# Side-chain changes in a nanobody against an antibiotic biosynthesis monooxygenase

Target, an antibiotic biosynthesis monooxygenase from a Rhodospirillaceae bacterium: MAIAVTLELKTQPGKGGELVGALKGMLGDTRARQGAQKIEMVVNQDDSDHIVVYEIWDTKEDHQAYMGWRQERGDLDALGGLVAEPPKVTYYDIADPG

Starting nanobody: QVQLVESGGGSVQAGGSLRLSCAASGSISSFKVVGWFRQAPGKEREGVAALWTARGLTYYADSVKGRFTVSLDNAKNTVYLQMNSLKPEDTALYYCAAAKRLPWYVAVEKDYDYWGQGTQVTVSA

Predicted complex (target, then binder):
């Protein structure tokens, strides 16, 4: 069964737009990864420095392989400079697939 | 060749406190992240806390947030995990781990390249 994943990012004040722009450049590769089904990035309407990427993956293992791939490439170093705290990843069972 | 050595584990009654130490043989600031993981018997190893060394940003698993504090002492080349209000469910083998590249998510053990041997924490009811 597919799973949902959220990647929650909180940026330094005023850096939300920059983070969104950086992620837009990266998410095409994310969508091409084995097991990626749906990837949407949303911005909190009340806080433009609070971004969530909502993701549907075939398995938790596919998502973890993807994260390792990003790490090995060094893609995350620039994003680390924009955030106010480390990104938070949460895995969900899909209770109602719609 | 960097080595990580945990210490400070032991037995404690519920509600008590322990401080774990992770000493690095090389410069701890050469790592981008240092994390604490734990493995209870019969369970998978889970990330509980992490620290980004350059910026001092911290991560805590929800199960330990507010009770555990991770900190860095660059002069002593050591990362600490202060564990307060301990519960029996905190009983586990605790590992220090480090990585030279930032992981996308700091609680994923496969993204850490360097590991200590672990130190046992046992919390009695």
């Amino acid at each position: 069964m597919a799973i949902a994943v959220t990647l929650e990012l909180k940026t330094q004040p005023g850096k939300g737009g920059e983070l969104v722009g950086a992620l837009k450049g990266m998410l095409g590769d994310t969508r091409a990864r084995q097991g990626a089904q749906k990837i949407e990035m949303v911005v909190n309407q009340d806080d433009s420095d609070h971004i969530v990427v909502y993701e549907i993956w075939d398995t938790k293992e596919d998502h973890q392989a993807y994260m390792g791939w990003r790490q090995e490439r060094g893609d995350l170093d620039a994003l680390g400079g924009l955030v106010a705290e480390p990104p938070k990843v949460t895995y969900y069972d899909i209770a109602d697939p719609g | 060749q960097v080595q990580l050595v945990e210490s400070g584990g032991g037995s404690v009654q519920a509600g008590g406190s322990l401080r774990l130490s992770c000493a690095a043989s090389g410069s701890i600031s050469s790592f981008k992240v240092v994390g604490w993981f734990r493995q209870a018997p019969g369970k998978e190893r889970e990330g509980v806390a992490a620290l980004w060394t350059a910026r001092g940003l911290t991560y805590y698993a929800d199960s330990v947030k507010g009770r555990f504090t991770v900190s860095l002492d660059n002069a002593k080349n050591t990362v600490y995990l202060q564990m307060n209000s301990l519960k029996p469910e905190d009983t586990a083998l605790y590992y220090c781990a480090a990585a030279k590249r930032l992981p996308w998510y700091v609680a994923v053990e496969k993204d850490y390249d360097y590991w200590g041997q672990g130190t046992q924490v046992t919390v009695s009811a």

The site combined a helical stretch of the target, roughly Q64 to G81, with the V83–P87 loop and the strand bearing K88, V89 and Y91. The nanobody's CDR2 lay along the loop, while CDR3 reached the helices and strands. Numbering is sequential along each chain and follows no antibody scheme.

All structures and outcomes here are predictions from a model, and none was checked by experiment. Each variant was built on the best design so far, the incumbent, and compared with it.

## R55N

R55N, in CDR2, ranked far worse than the starting design. Arginine had hydrogen-bonded to the backbone of target G80 and V83, and the variant could not be placed reliably. Arginine's long, charged side chain suits exposed carbonyls at a helix end, which asparagine may have been too short to reach.

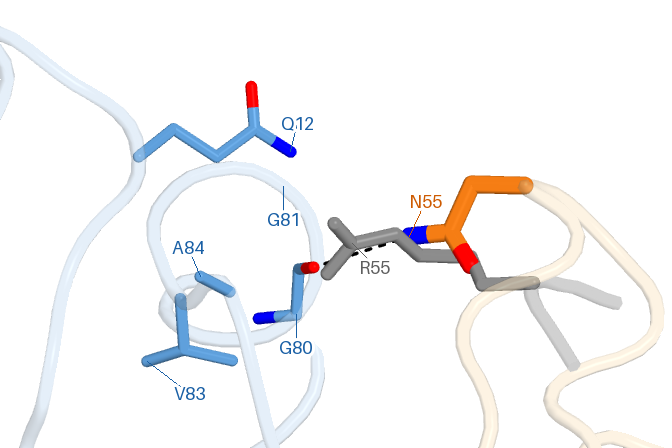
R55N near target G80, G81 and V83, with the old side chain in gray, the new one in orange and target residues in blue. In every panel, a dashed line is a polar contact in that particular model; the text follows the consensus of the predictions, so the two can differ.

## V106S

V106S, in CDR3, was computed to be strongly unfavorable. Valine had rested against target P86, and with serine the model found no convincing complex. Losing a nonpolar contact may have mattered in this background, although that seems little to explain so large a drop.

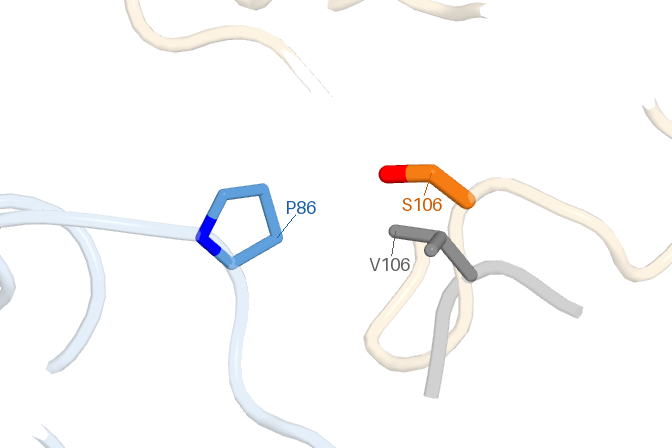
V106S beside target P86.

## Y105Q

Y105Q ranked far better and became the incumbent. The CDR3 tyrosine had lain against target K88 and V89, hydrogen-bonding to the V89 backbone. Glutamine touched V89 and Y91 instead and hydrogen-bonded to Y91. Nearby, binder W104 exchanged a contact with target L79 for one with P87. A slimmer polar side chain probably fitted this strand better than an aromatic ring.

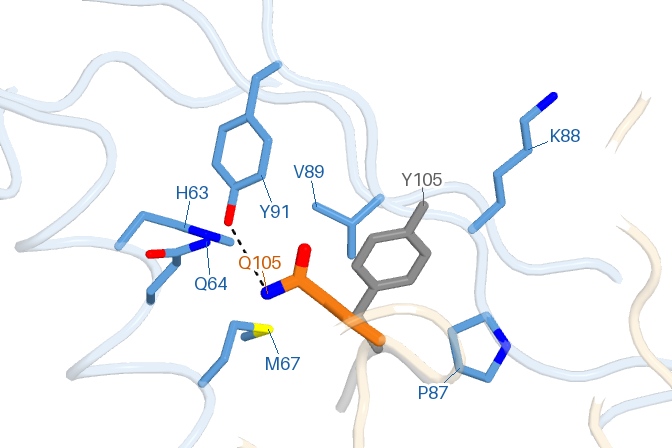
Y105Q with target K88, V89 and Y91.

## R55K

R55K ranked worse. Arginine's hydrogen bonds to the target G80 and V83 backbone gave way to glancing contacts, and binder W52 lost touch with G80. The positive charge was preserved, which suggests that arginine's broad array of hydrogen-bond donors mattered more than charge alone.

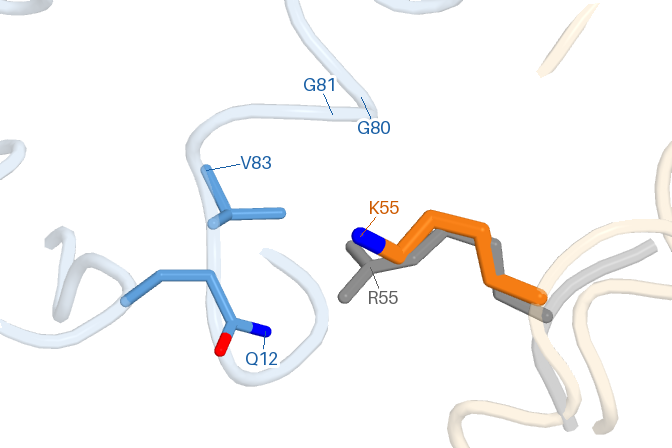
R55K with target Q12, G80, G81 and V83.

## R101V/L102N/V106L

The CDR3 combination R101V/L102N/V106L was computed to be highly unfavorable, and its placement was uncertain. R101 had engaged target Q71 and formed a salt bridge with E72, L102 had covered L76 and D77, and V106 had only grazed P86. Removing a charge and a nonpolar contact together could have loosened the loop, but no single change can be blamed.

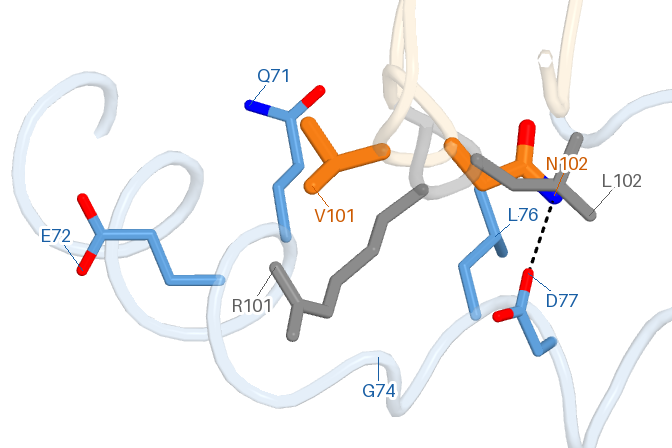
R101V and L102N near target Q71, E72, L76 and D77.

## W104Q

W104Q ranked far worse, with no dependable model of the complex. This CDR3 tryptophan had sat among target L7, M26, M67, R70, D75, L76 and P87. Glutamine is smaller and polar, and presumably could not fill that largely hydrophobic pocket.

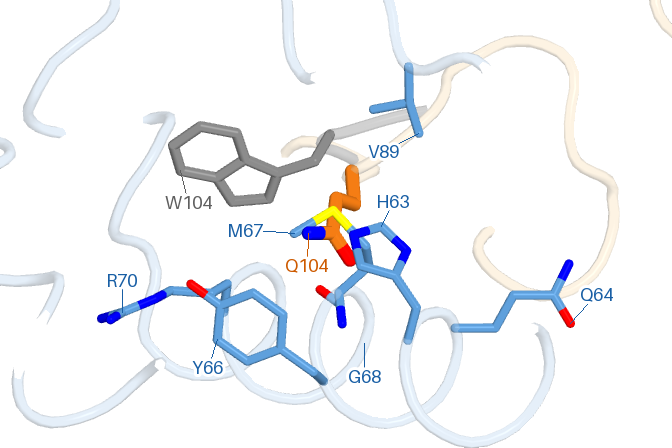
W104Q, laid onto the earlier design's pose, near target Q64, M67, R70 and V89.

## L57A/L102V/D111K

L57A/L102V/D111K also ranked far worse and could not be positioned with confidence. In CDR2, L57 had lain along target A84, E85 and P86. In CDR3, L102 had contacted L76 and D77, and the D111 backbone had hydrogen-bonded to Q71. Shortening both leucines plausibly cost nonpolar contact, though this cannot be separated from the charge reversal.

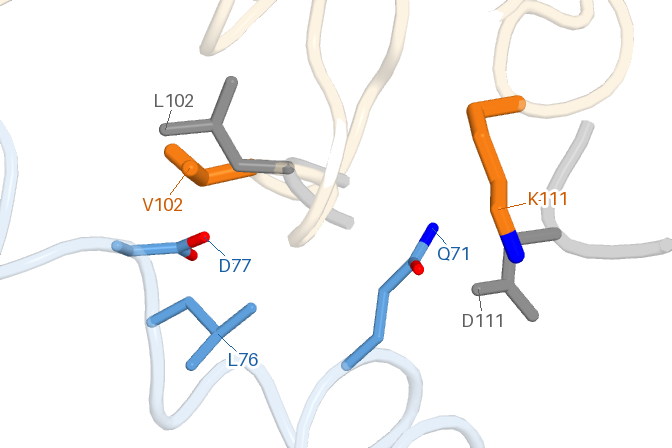
L102V and D111K near target Q71, L76 and D77.

## V106S with Y105Q present

This time V106S was computed to be favorable, and it was carried forward. With glutamine at binder position 105, valine only brushed target P86, and serine did the same. The contacts do not explain the gain, but valine's weaker engagement may explain why it could now be replaced. The same change had opposite outcomes in two backgrounds.

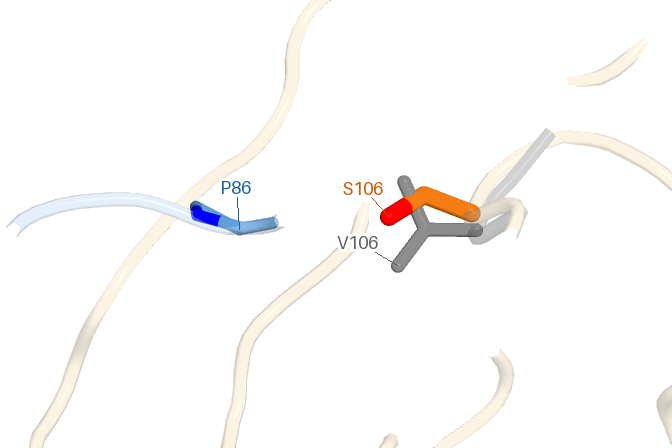
V106S and target P86.

## D111Y

D111Y left the ranking about level and was not kept. Aspartate had touched target Q71 and hydrogen-bonded to it through the binder backbone. Tyrosine retained that bond, lay against M67 and G68, and hydrogen-bonded to the Q64 backbone. A glycine leaves room on a helix for a flat ring, yet these added contacts brought no clear benefit.

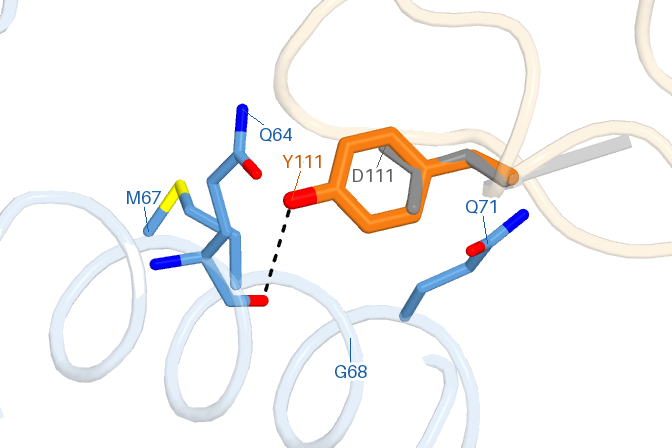
D111Y with target Q64, M67, G68 and Q71.

## R55Y/L102F/S106D

R55Y/L102F/S106D was computed to be very unfavorable, leaving the binding mode unresolved. It removed the arginine that bonded to target G80 and V83, enlarged the residue against L76 and D77, and put a charge near P86. Any of these could have disturbed the fit.

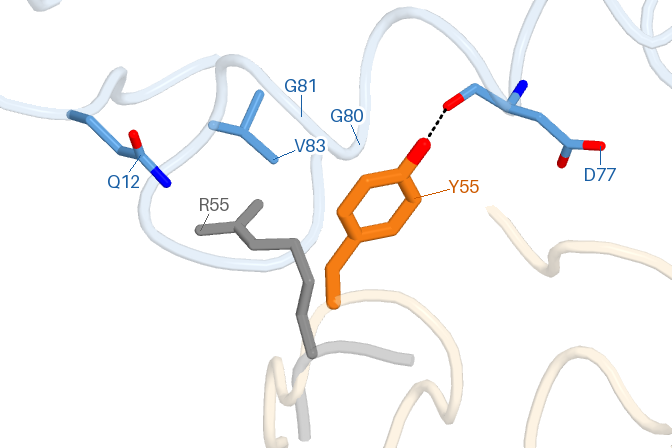
R55Y near target D77, G80, G81 and V83.

## W104M

W104M ranked worse. Methionine stayed in the pocket against target L7, M67, R70 and L76, but lacked tryptophan's contacts with M26, D75 and P87. Its penalty was milder than glutamine's had been, suggesting that the pocket rewarded both hydrophobicity and size.

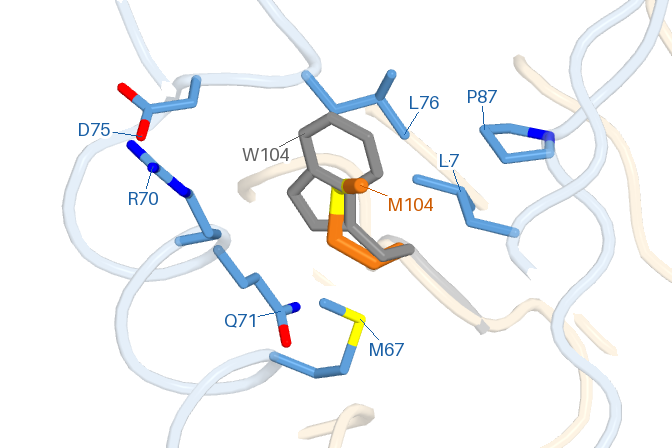
W104M among target L7, M67, R70, L76 and P87.

## W52R

With W52R the design ranked far worse, and no trustworthy pose emerged. The CDR2 tryptophan had spanned target L76, G80, V83, P86 and P87. This nonpolar patch suits a broad ring and probably offered little compensation for burying arginine's charge.

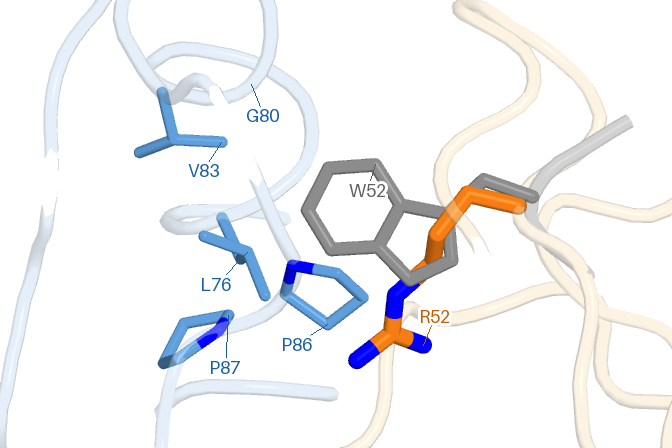
W52R, laid onto the earlier design's pose, with target L76, G80, V83, P86 and P87.

## Q105D/K110E/D111Y

Q105D/K110E/D111Y, all in CDR3, made no appreciable difference and was set aside. D105 still touched target V89 but lost the hydrogen bond to Y91, and E110 gave up lysine's contact with Q64. Y111 again lay across M67 and G68. Binder K65 also came close to the like-charged target K88. Gains and losses may have cancelled.

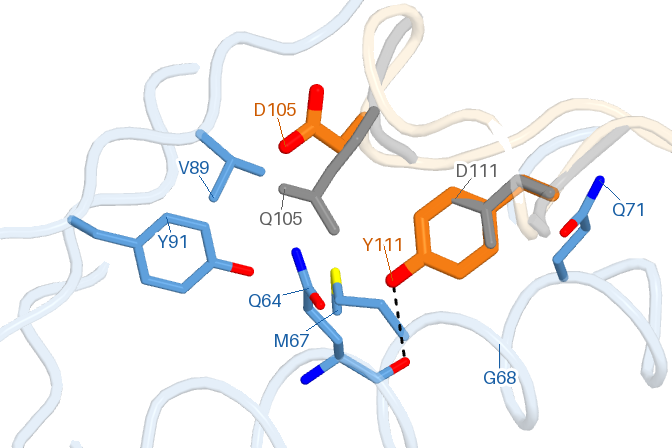
D111Y and Q105D with target Q64, M67, G68, Q71, V89 and Y91.

## L57N

L57N was computed to be strongly unfavorable and yielded no reliable complex. Leucine had lain along target A84, E85 and P86. Asparagine is similar in size but polar, so this edge of CDR2 appeared to need a nonpolar surface against the loop.

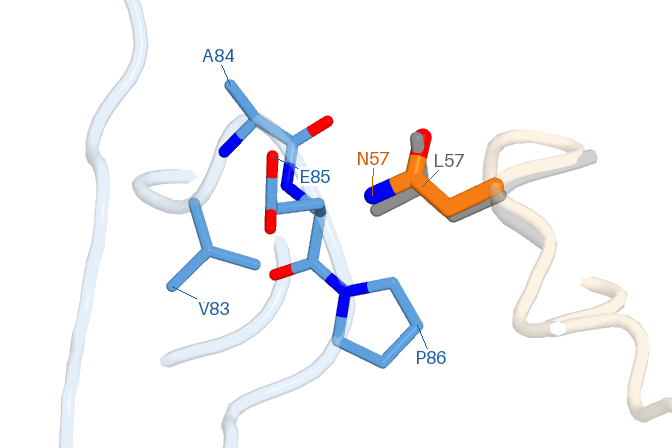
L57N, laid onto the earlier design's pose, with target V83, A84, E85 and P86.

## A107T

A107T ranked about the same as the incumbent, which stayed in place. Neither side chain at this CDR3 position made consistent contact with the target. Binder Y59 gained contact with target P86, and binder Q105 with M67, perhaps through a small shift in the pose.

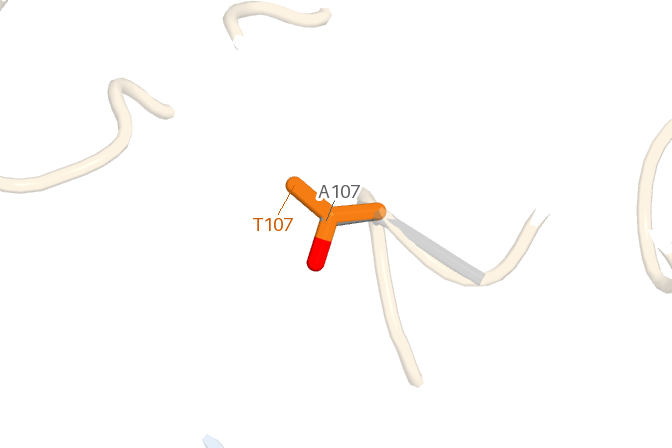
A107T, with no target residue close enough to be drawn.

## R55N/R101K/K110E

R55N/R101K/K110E was computed to be roughly neutral and was not adopted. N55 only skimmed target G80, and E110 lost contact with Q64. K101 preserved arginine's hydrogen bonds with Q71 and E72, though not the salt bridge it had been making with D77. The contacts do not explain why these losses were tolerated. Given the earlier result for R55N, the need for that arginine apparently depended on the surrounding sequence.

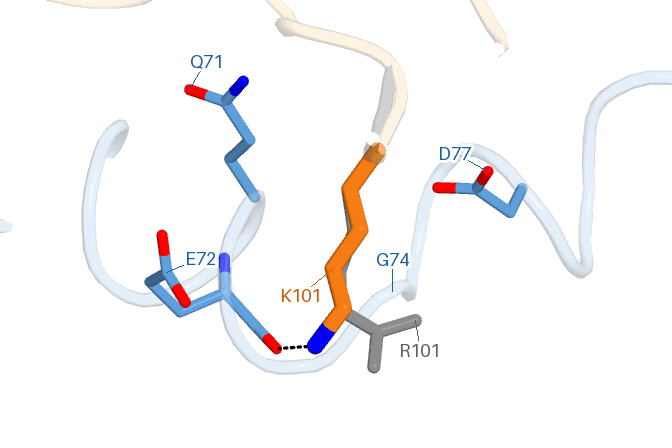
R101K with target Q71, E72, G74 and D77.

## Q105D/A107T/D111Y

Q105D/A107T/D111Y ranked better, and all three changes were carried forward. D105 touched target V89 without bonding to Y91, and T107 stayed clear of the target. Y111 covered M67 and G68 and hydrogen-bonded to the Q64 backbone. Binder Y59 gained contact with target P86 and framework D62 formed a salt bridge with target K88, while binder W104 lost P87.

A107T and D111Y had each been neutral alone, and Q105D was never tried alone, so the gain belongs to the combination. The similar but neutral Q105D/K110E/D111Y differed at both 107 and 110, so either position could account for the gap.

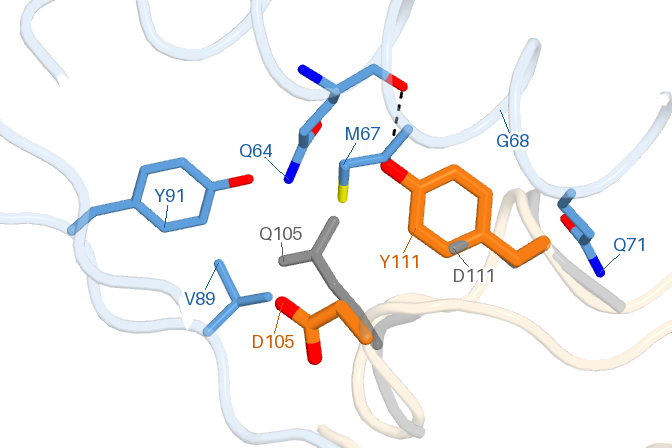
D111Y and Q105D beside target Q64, M67, G68, Q71, V89 and Y91.

## R55S/Y59A/P103L

R55S/Y59A/P103L was computed to be unfavorable. In CDR2, serine lost arginine's bonds to target G80 and V83, while A59 still touched P86. In CDR3, leucine pressed against target Q71, which proline had only grazed. Binder W104 gained a backbone hydrogen bond to Q71, and binder R101 lost its hydrogen bonds to Q71 and E72. Both loops were altered, so the cost cannot be assigned to one change.

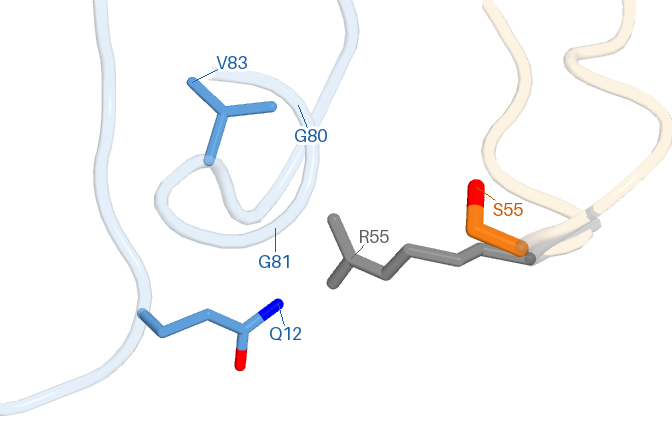
R55S near target Q12, G80, G81 and V83.

## The best design and what the predictions favor

The best design carried Y105D/V106S/A107T/D111Y, all in CDR3. It ranked far better than the start, and its interface was predicted with confidence.

Final nanobody: QVQLVESGGGSVQAGGSLRLSCAASGSISSFKVVGWFRQAPGKEREGVAALWTARGLTYYADSVKGRFTVSLDNAKNTVYLQMNSLKPEDTALYYCAAAKRLPWDSTVEKYYDYWGQGTQVTVSA

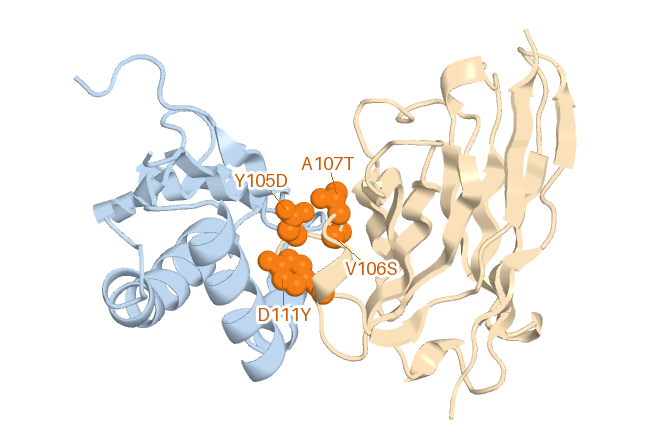
The whole final complex, with the target in pale blue, the binder in pale orange and side chains that differ from the start as orange spheres.

The predictions favor large nonpolar side chains at the core of the interface: binder W104 in the pocket around target L7, M26, M67 and L76, W52 over G80, V83, P86 and P87, and L57 along A84–P86. Polar or charged replacements at these positions were heavily penalized, and even methionine fell short at 104.

Around that core, they favor arginine at binder position 55 for the target G80 and V83 backbone, although one combination tolerated asparagine. Both arginine and lysine at 101 engaged target Q71 and E72. Leucine is the safer choice at 102, beside target L76 and D77, though it was only replaced alongside other changes.

At binder position 105, facing target V89, the predictions favor a polar side chain smaller than tyrosine. Serine at 106 helped only once that tyrosine was gone, and threonine at 107 and tyrosine at 111, the latter over target M67 and G68, advanced only together with D105. These positions are best evaluated in combination, without assuming that added contacts mean stronger predicted binding, and without shrinking or adding polarity to the side chains at 52, 57 and 104.